An arginine stands out at one end of the binding site on the target, a signal transduction histidine kinase internal region domain-containing protein from Bacteroidota. In the starting complex it meets both an aromatic ring and an acidic side chain of the binder, a 74-residue minibinder that docks through its first and third helices.

Target sequence: MAGELKFAETYVRLQQTRFERGLLVNFLVPEEYYHRKIAPVTLQNMIENAIKHNIIDEESPLEIDIYSEDDYIVVRNNLQKKNFVETSNRQGLNNLQSLYHYLSDRAVEIEENKNYFMVKIPLL

Starting binder sequence: QMSPIKKIMLNMMKGQASDLAEFLMEDSKIAEKVKKLRDEFIKKIDEEGKSLSELIKEYYSFFEKMMDLYRANQ

Computed backbone of the complex, before any changes:
Amino acid sequence: MAGELKFAETYVRLQQTRFERGLLVNFLVPEEYYHRKIAPVTLQNMIENAIKHNIIDEESPLEIDIYSEDDYIVVRNNLQKKNFVETSNRQGLNNLQSLYHYLSDRAVEIEENKNYFMVKIPLL
Amino acid sequence: QMSPIKKIMLNMMKGQASDLAEFLMEDSKIAEKVKKLRDEFIKKIDEEGKSLSELIKEYYSFFEKMMDLYRANQ
Repeated sequence: MAGELKFAETYVRLQQTRFERGLLVNFLVPEEYYHRKIAPVTLQNMIENAIKHNIIDEESPLEIDIYSEDDYIVVRNNLQKKNFVETSNRQGLNNLQSLYHYLSDRAVEIEENKNYFMVKIPLL
Repeated sequence: QMSPIKKIMLNMMKGQASDLAEFLMEDSKIAEKVKKLRDEFIKKIDEEGKSLSELIKEYYSFFEKMMDLYRANQ
């Protein structure tokens, strides 16, 4: 996982060169989880999904939290849906759900309510 | 015949590569070089006989080349 976190941080820093204070990302995974495994590109895919489907600007920042919980890695963001964007947040994760169907007995979990969108990936 | 895991991972890497390239192509100073790197990556990962680990290595090599290109032009 340490390598995937490093690539995810690099990807976030690139995105922040354009969004500046409109994009806030908190990497909150404790070091004791760094030896745990996730499939390559997982974190990048989850972060890109959050960026792609939400409004990002300095007056209405998109805030993404990346943390670990009960043998899951979790990516959660506040909801700032773009106008006329239906359920595309879930559709952007179809490949990830299909992949983890083959990799784990535990499924990818997706939760959306009025306050946030959350994806939980089972640690391998 | 390609395994389901390899097929899904290939689709994910192609999608991420396209999204990264689209982001960087907004910088007109590097847009043509970014397009060339993306096209070269797509060609490499469409070659038959590559293992999943080889495809993953190609993706992260592509990612680092994109970051190097971006940093060199800031």

All structures and binding outcomes here are computed, and none has been measured. Each variant is compared with its parent, the best design up to that point.

## Variant 1: I8F, F23Y, I56Y

The predicted affinity of the I8F, F23Y and I56Y variant comes out far behind that of the parent. In the parent, binder Ile8 lies against target Asn95, Ser98, Leu99 and Tyr102, binder Phe23 against target Leu14, Gln15 and Arg18, and binder Ile56 against target Pro40. Larger side chains may crowd these sites, but the variant cannot be placed reliably on the target, so the cause is uncertain.

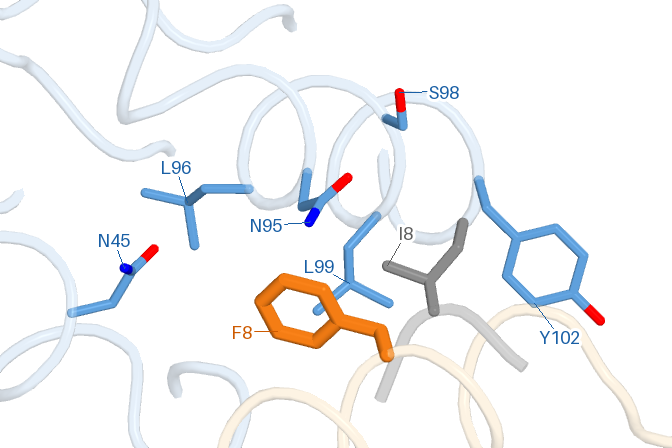
I8F near target Asn95, Leu99 and Tyr102, with the old side chain gray, the new one orange and target residues blue. Throughout, dashed lines are the polar contacts of just the one model drawn; the description keeps to bonds found in a majority of the models.

## Variant 2: P4D, Q16F, E26S

Following P4D, Q16F and E26S, the binder is expected to bind about as tightly as the parent, which is retained. Binder Asp4 adds a hydrogen bond to target Tyr102, while binder Phe16 keeps target Gln44 but loses Val41. Binder Ser26 replaces a salt bridge to target Arg18 with a hydrogen bond. These gains and losses may cancel.

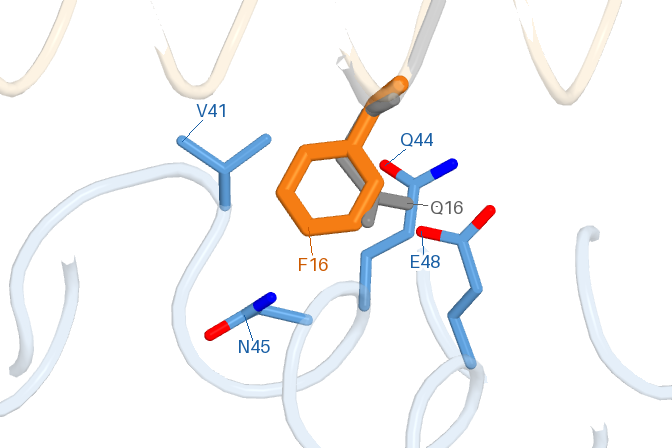
Q16F beside target Val41, Gln44, Asn45 and Glu48.

## Variant 3: Y60V, R71K

In the Y60V and R71K variant, modelled recognition of the target is far poorer. Binder Tyr60 touches target Phe7 and Pro40 and hydrogen-bonds to target Glu4 and the Val41 backbone. Valine, short and without a hydroxyl, keeps only the Phe7 contact. Binder Lys71 also brings a positive charge close to target Arg13, so lost anchoring and repulsion may both contribute.

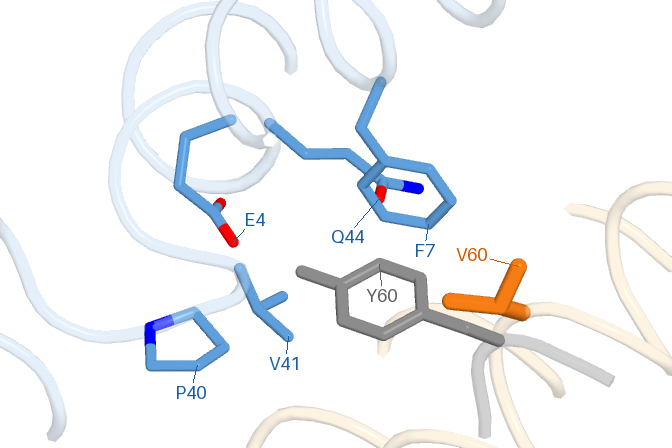
Y60V with target Glu4, Phe7, Pro40 and Val41.

## Variant 4: I8M, Q16E, F63V

Computed binding by the I8M, Q16E and F63V variant trails the parent's by a wide margin. No dependable bound structure emerges to explain this. Plausibly, binder Val63 is too small to cover target Phe7, Thr10 and Tyr11 as phenylalanine does, and binder Glu16 is repelled by target Glu48.

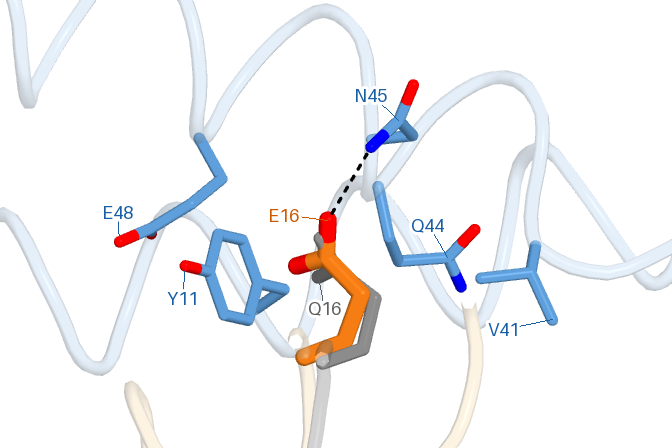
Q16E near target Val41, Gln44 and Glu48.

## Variant 5: L24I, I56V, R71L

With L24I, I56V and R71L, predicted affinity comes out about even, and the edits are not kept. The two conservative edits preserve their contacts, binder Ile24 with target Leu14 and binder Val56 with target Pro40. Binder Arg71 only grazes target Thr10, and leucine there finds no lasting partner.

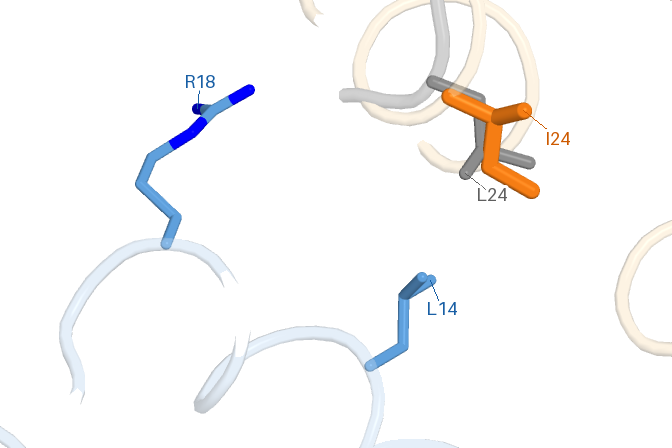
L24I beside target Leu14 and Arg18.

## Variant 6: P4I, Q16K, F63S

After P4I, Q16K and F63S, the binder is predicted to hold the target less tightly. Binder Ile4 still touches target Tyr102, and binder Lys16 gains a hydrogen bond to target Asn45 and a salt bridge to Glu48. Binder Ser63, however, gives up target Thr10 and Tyr11. Losing the ring may cost more than the new polar pairs return.

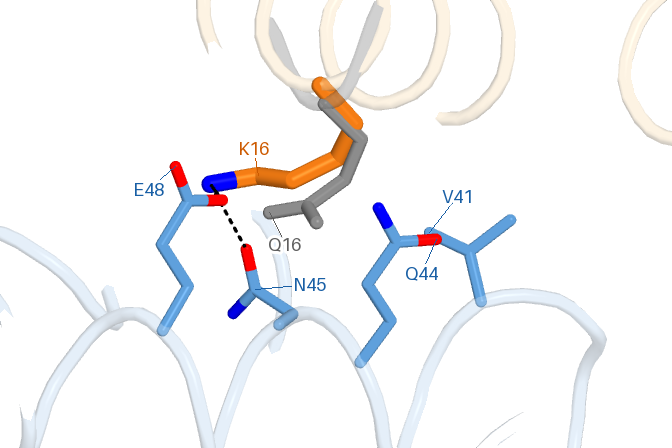
Q16K among target Val41, Gln44, Asn45 and Glu48.

## Variant 7: Q16M, F63W

In the Q16M and F63W variant, predicted recognition is poorer than in the parent. Binder Met16 leaves target Val41 and reaches Asn45 and Glu48. Binder Trp63 keeps target Thr10 and Tyr11 but loses Phe7, which suggests that a larger ring does not fit this surface in the same way.

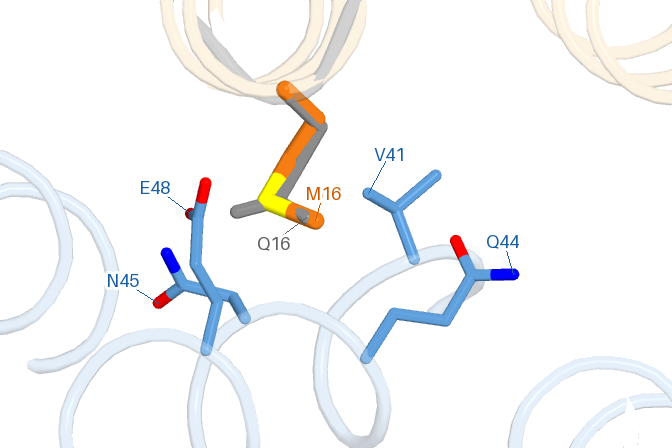
Q16M with target Val41, Gln44, Asn45 and Glu48.

## Variant 8: M9F, F23Y

Modelled binding by the M9F and F23Y variant falls short of the parent's. Binder Phe9 keeps target Pro40 and Leu99 and adds Ala39. Binder Tyr23 gains a hydrogen bond to target Glu48 but loses both its contact with target Leu14 and its backbone hydrogen bond to Arg18. The hydroxyl may draw the ring from a better position, although either edit could be responsible.

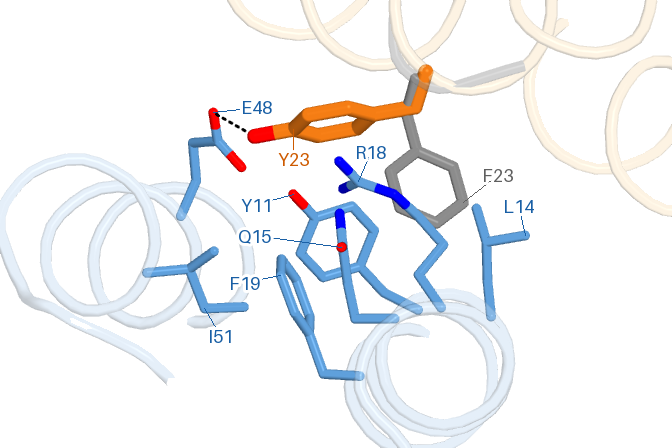
F23Y near target Leu14, Gln15, Arg18 and Glu48.

## Variant 9: F23D, R71F

The predicted affinity of the F23D and R71F variant comes out ahead, and it replaces the starting design as parent. Binder Asp23 gives up target Leu14 but forms a salt bridge with Arg18 and a hydrogen bond with Gln15. Binder Phe71 rests on target Arg13 and Leu14, whereas arginine hardly reached the target. The pair appears complementary, with an acid serving the polar residues and a new ring covering the leucine, but neither edit is tested alone.

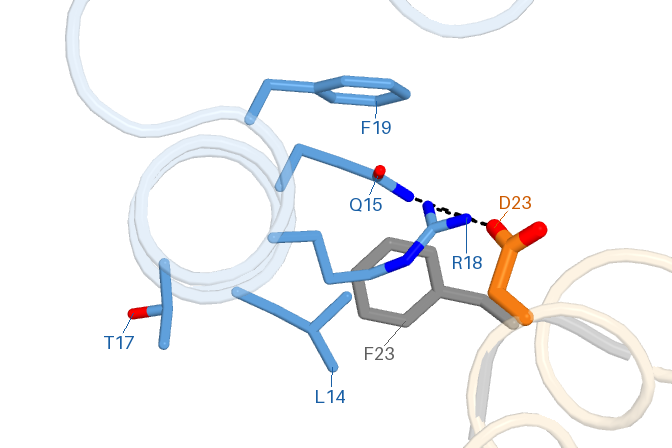
F23D beside target Leu14, Gln15 and Arg18.

## Variant 10: M9F, F63K

Following M9F and F63K, the binder is expected to bind less tightly than its new parent. Binder Phe9 adds a contact with target Val41. Binder Lys63 forms a salt bridge with target Glu48 but abandons Thr10, Tyr11 and Gln44, all touched by the parent's ring. A charge pair seems a poor substitute for that packing.

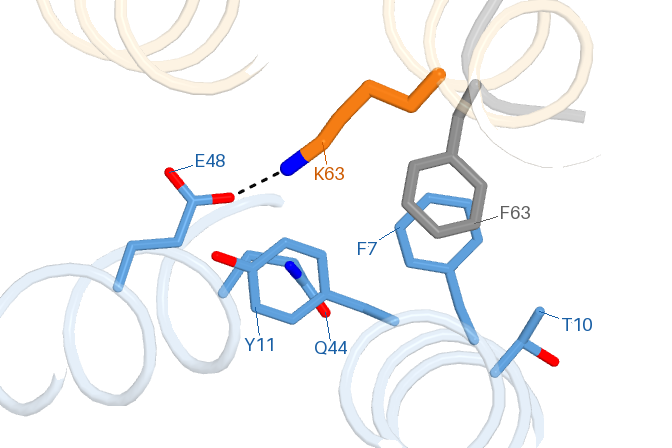
F63K with target Phe7, Thr10, Tyr11 and Glu48.

## Variant 11: Q16L, S51T, Y70F

In the Q16L, S51T and Y70F variant, computed recognition improves, and all three edits are carried forward. Binder Leu16 trades a hydrogen bond to target Glu48 for packing against it, while keeping Val41, Gln44 and Asn45. Binder Phe70 retains target Leu14 and Thr17 and adds Arg18. Binder Thr51, in a loop, makes no persistent contact. The gain therefore probably arises at the two helical positions, where less polar side chains may be easier to bury.

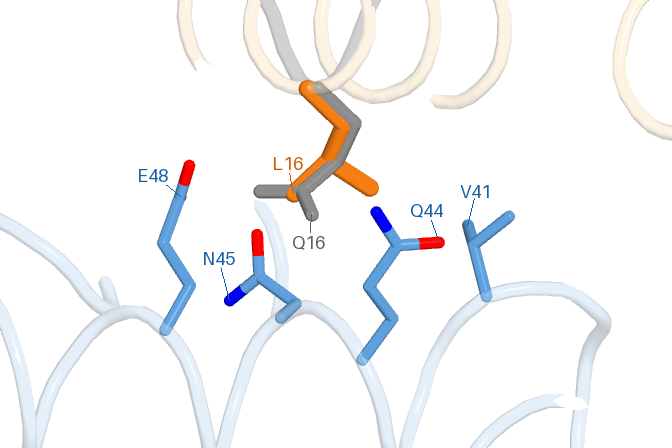
Q16L among target Val41, Gln44, Asn45 and Glu48.

## Variant 12: Y59Q, F63N

Predicted binding by the Y59Q and F63N variant lags far behind the parent's. Binder Gln59 stays on target Val41 but lacks tyrosine's hydrogen bond to Gln44. Binder Asn63 makes its own bond to target Gln44 yet loses Thr10 and Tyr11. Nearby binder Tyr60 also slips off target Phe7 and Pro40, suggesting that the three rings support one another.

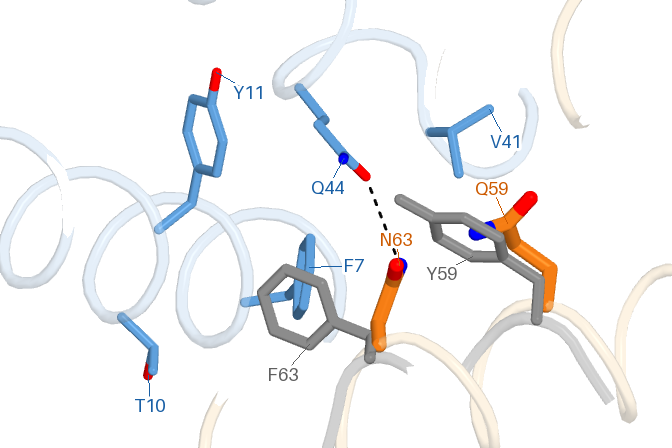
F63N and Y59Q near target Phe7, Tyr11, Val41 and Gln44.

## Variant 13: L16Q, F70I

With L16Q and F70I, modelled affinity comes out far behind the parent's. The restored binder Gln16 hydrogen-bonds to target Asn45 but loses Gln44 and Glu48. Binder Ile70 merely brushes target Leu14 and no longer reaches Thr17 or Arg18. Since earlier parents tolerate glutamine at position 16, the missing ring may account for much of the drop.

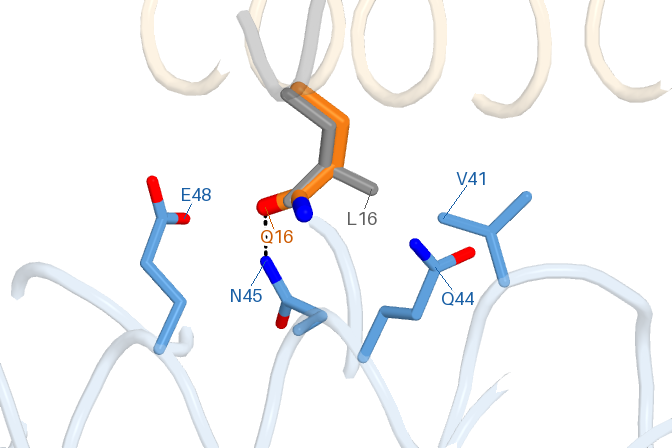
L16Q beside target Val41, Gln44, Asn45 and Glu48.

## Variant 14: M9Q, L20I, F70K

After M9Q, L20I and F70K, the binder is predicted to bind less tightly. Binder Gln9 exchanges packing against target Pro40 for a hydrogen bond to its backbone, while binder Ile20 keeps target Tyr11 and Leu14. Binder Lys70 loses target Arg18, and binder Asp23 loses its bond to target Gln15. Polar groups at positions 9 and 70 may be ill suited to these partly nonpolar patches.

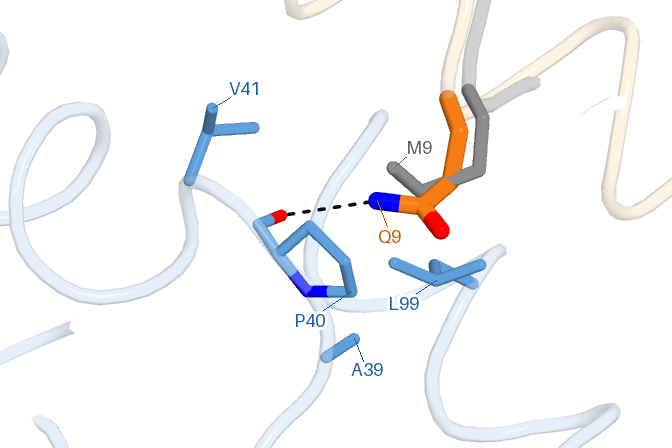
M9Q with target Pro40, Val41 and Leu99.

## Variant 15: I8M, F63M

In the I8M and F63M variant, recognition is expected to be poorer than in the parent. Binder Met8 loses target Asn95, and binder Met63 touches only target Phe7. Both edits preserve hydrophobic character, so side-chain shape probably matters at one or both positions.

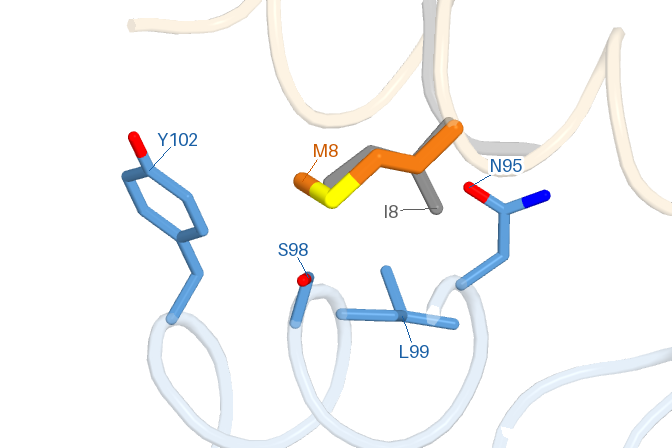
I8M near target Asn95, Ser98, Leu99 and Tyr102.

## Variant 16: M12Y, Y59M

Computed binding by the M12Y and Y59M variant falls far below the parent's. Binder Tyr12 leaves target Asn45, adds Leu96 and hydrogen-bonds to the Pro40 backbone, while binder Met59 loses the hydrogen bond to target Gln44. Binder Ile8, Met9 and Met13 also shed contacts, as though the bulky ring displaces the first helix.

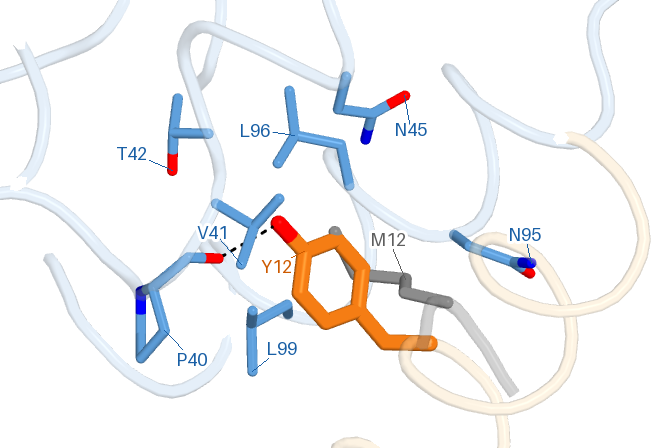
M12Y among target Pro40, Asn45, Leu96 and Leu99.

## The resulting design

The best design is variant 11, which carries Q16L, F23D, S51T, Y70F and R71F. It is predicted to bind far better than the starting design, and its interface is modelled with confidence.

Final binder sequence: QMSPIKKIMLNMMKGLASDLAEDLMEDSKIAEKVKKLRDEFIKKIDEEGKTLSELIKEYYSFFEKMMDLFFANQ

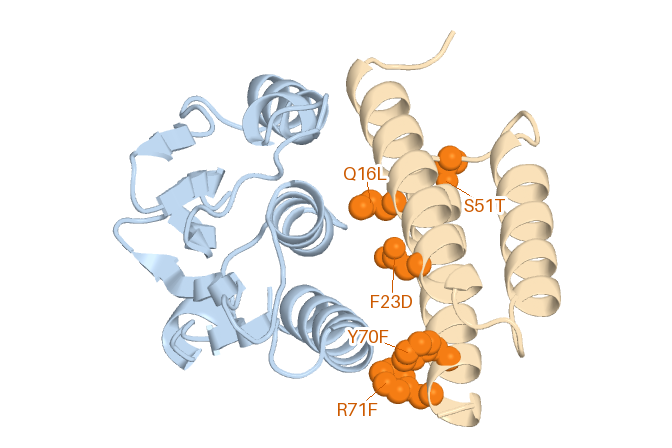
The final complex, with the target pale blue, the binder pale orange and side chains that differ from the start as orange spheres.

## What the target asks of a binder

Because edits always come in groups, preferences at single positions are inferred. On the binder's third helix, the predictions favor aromatic side chains: Tyr59 and Tyr60 for packing and hydrogen bonds around target Glu4, Val41 and Gln44, Phe63 over target Phe7, Thr10 and Tyr11, and Phe70 and Phe71 around target Leu14.

On the first helix, they favor aliphatic Ile8, Met9 and Met12 against target Leu99, and Leu16 between target Val41 and Glu48. Acidic residues suit the remainder, with binder Asp19 pairing with target Lys52, and binder Asp23 and Glu26 with target Arg18.

The predictions disfavor rings at binder positions 8, 9 and 12, and the loss of rings at 59, 60 and 70. Every variant that replaces binder Phe63 fares worse, even those gaining a salt bridge, so new polar contacts appear worthwhile only where the nonpolar surface stays covered.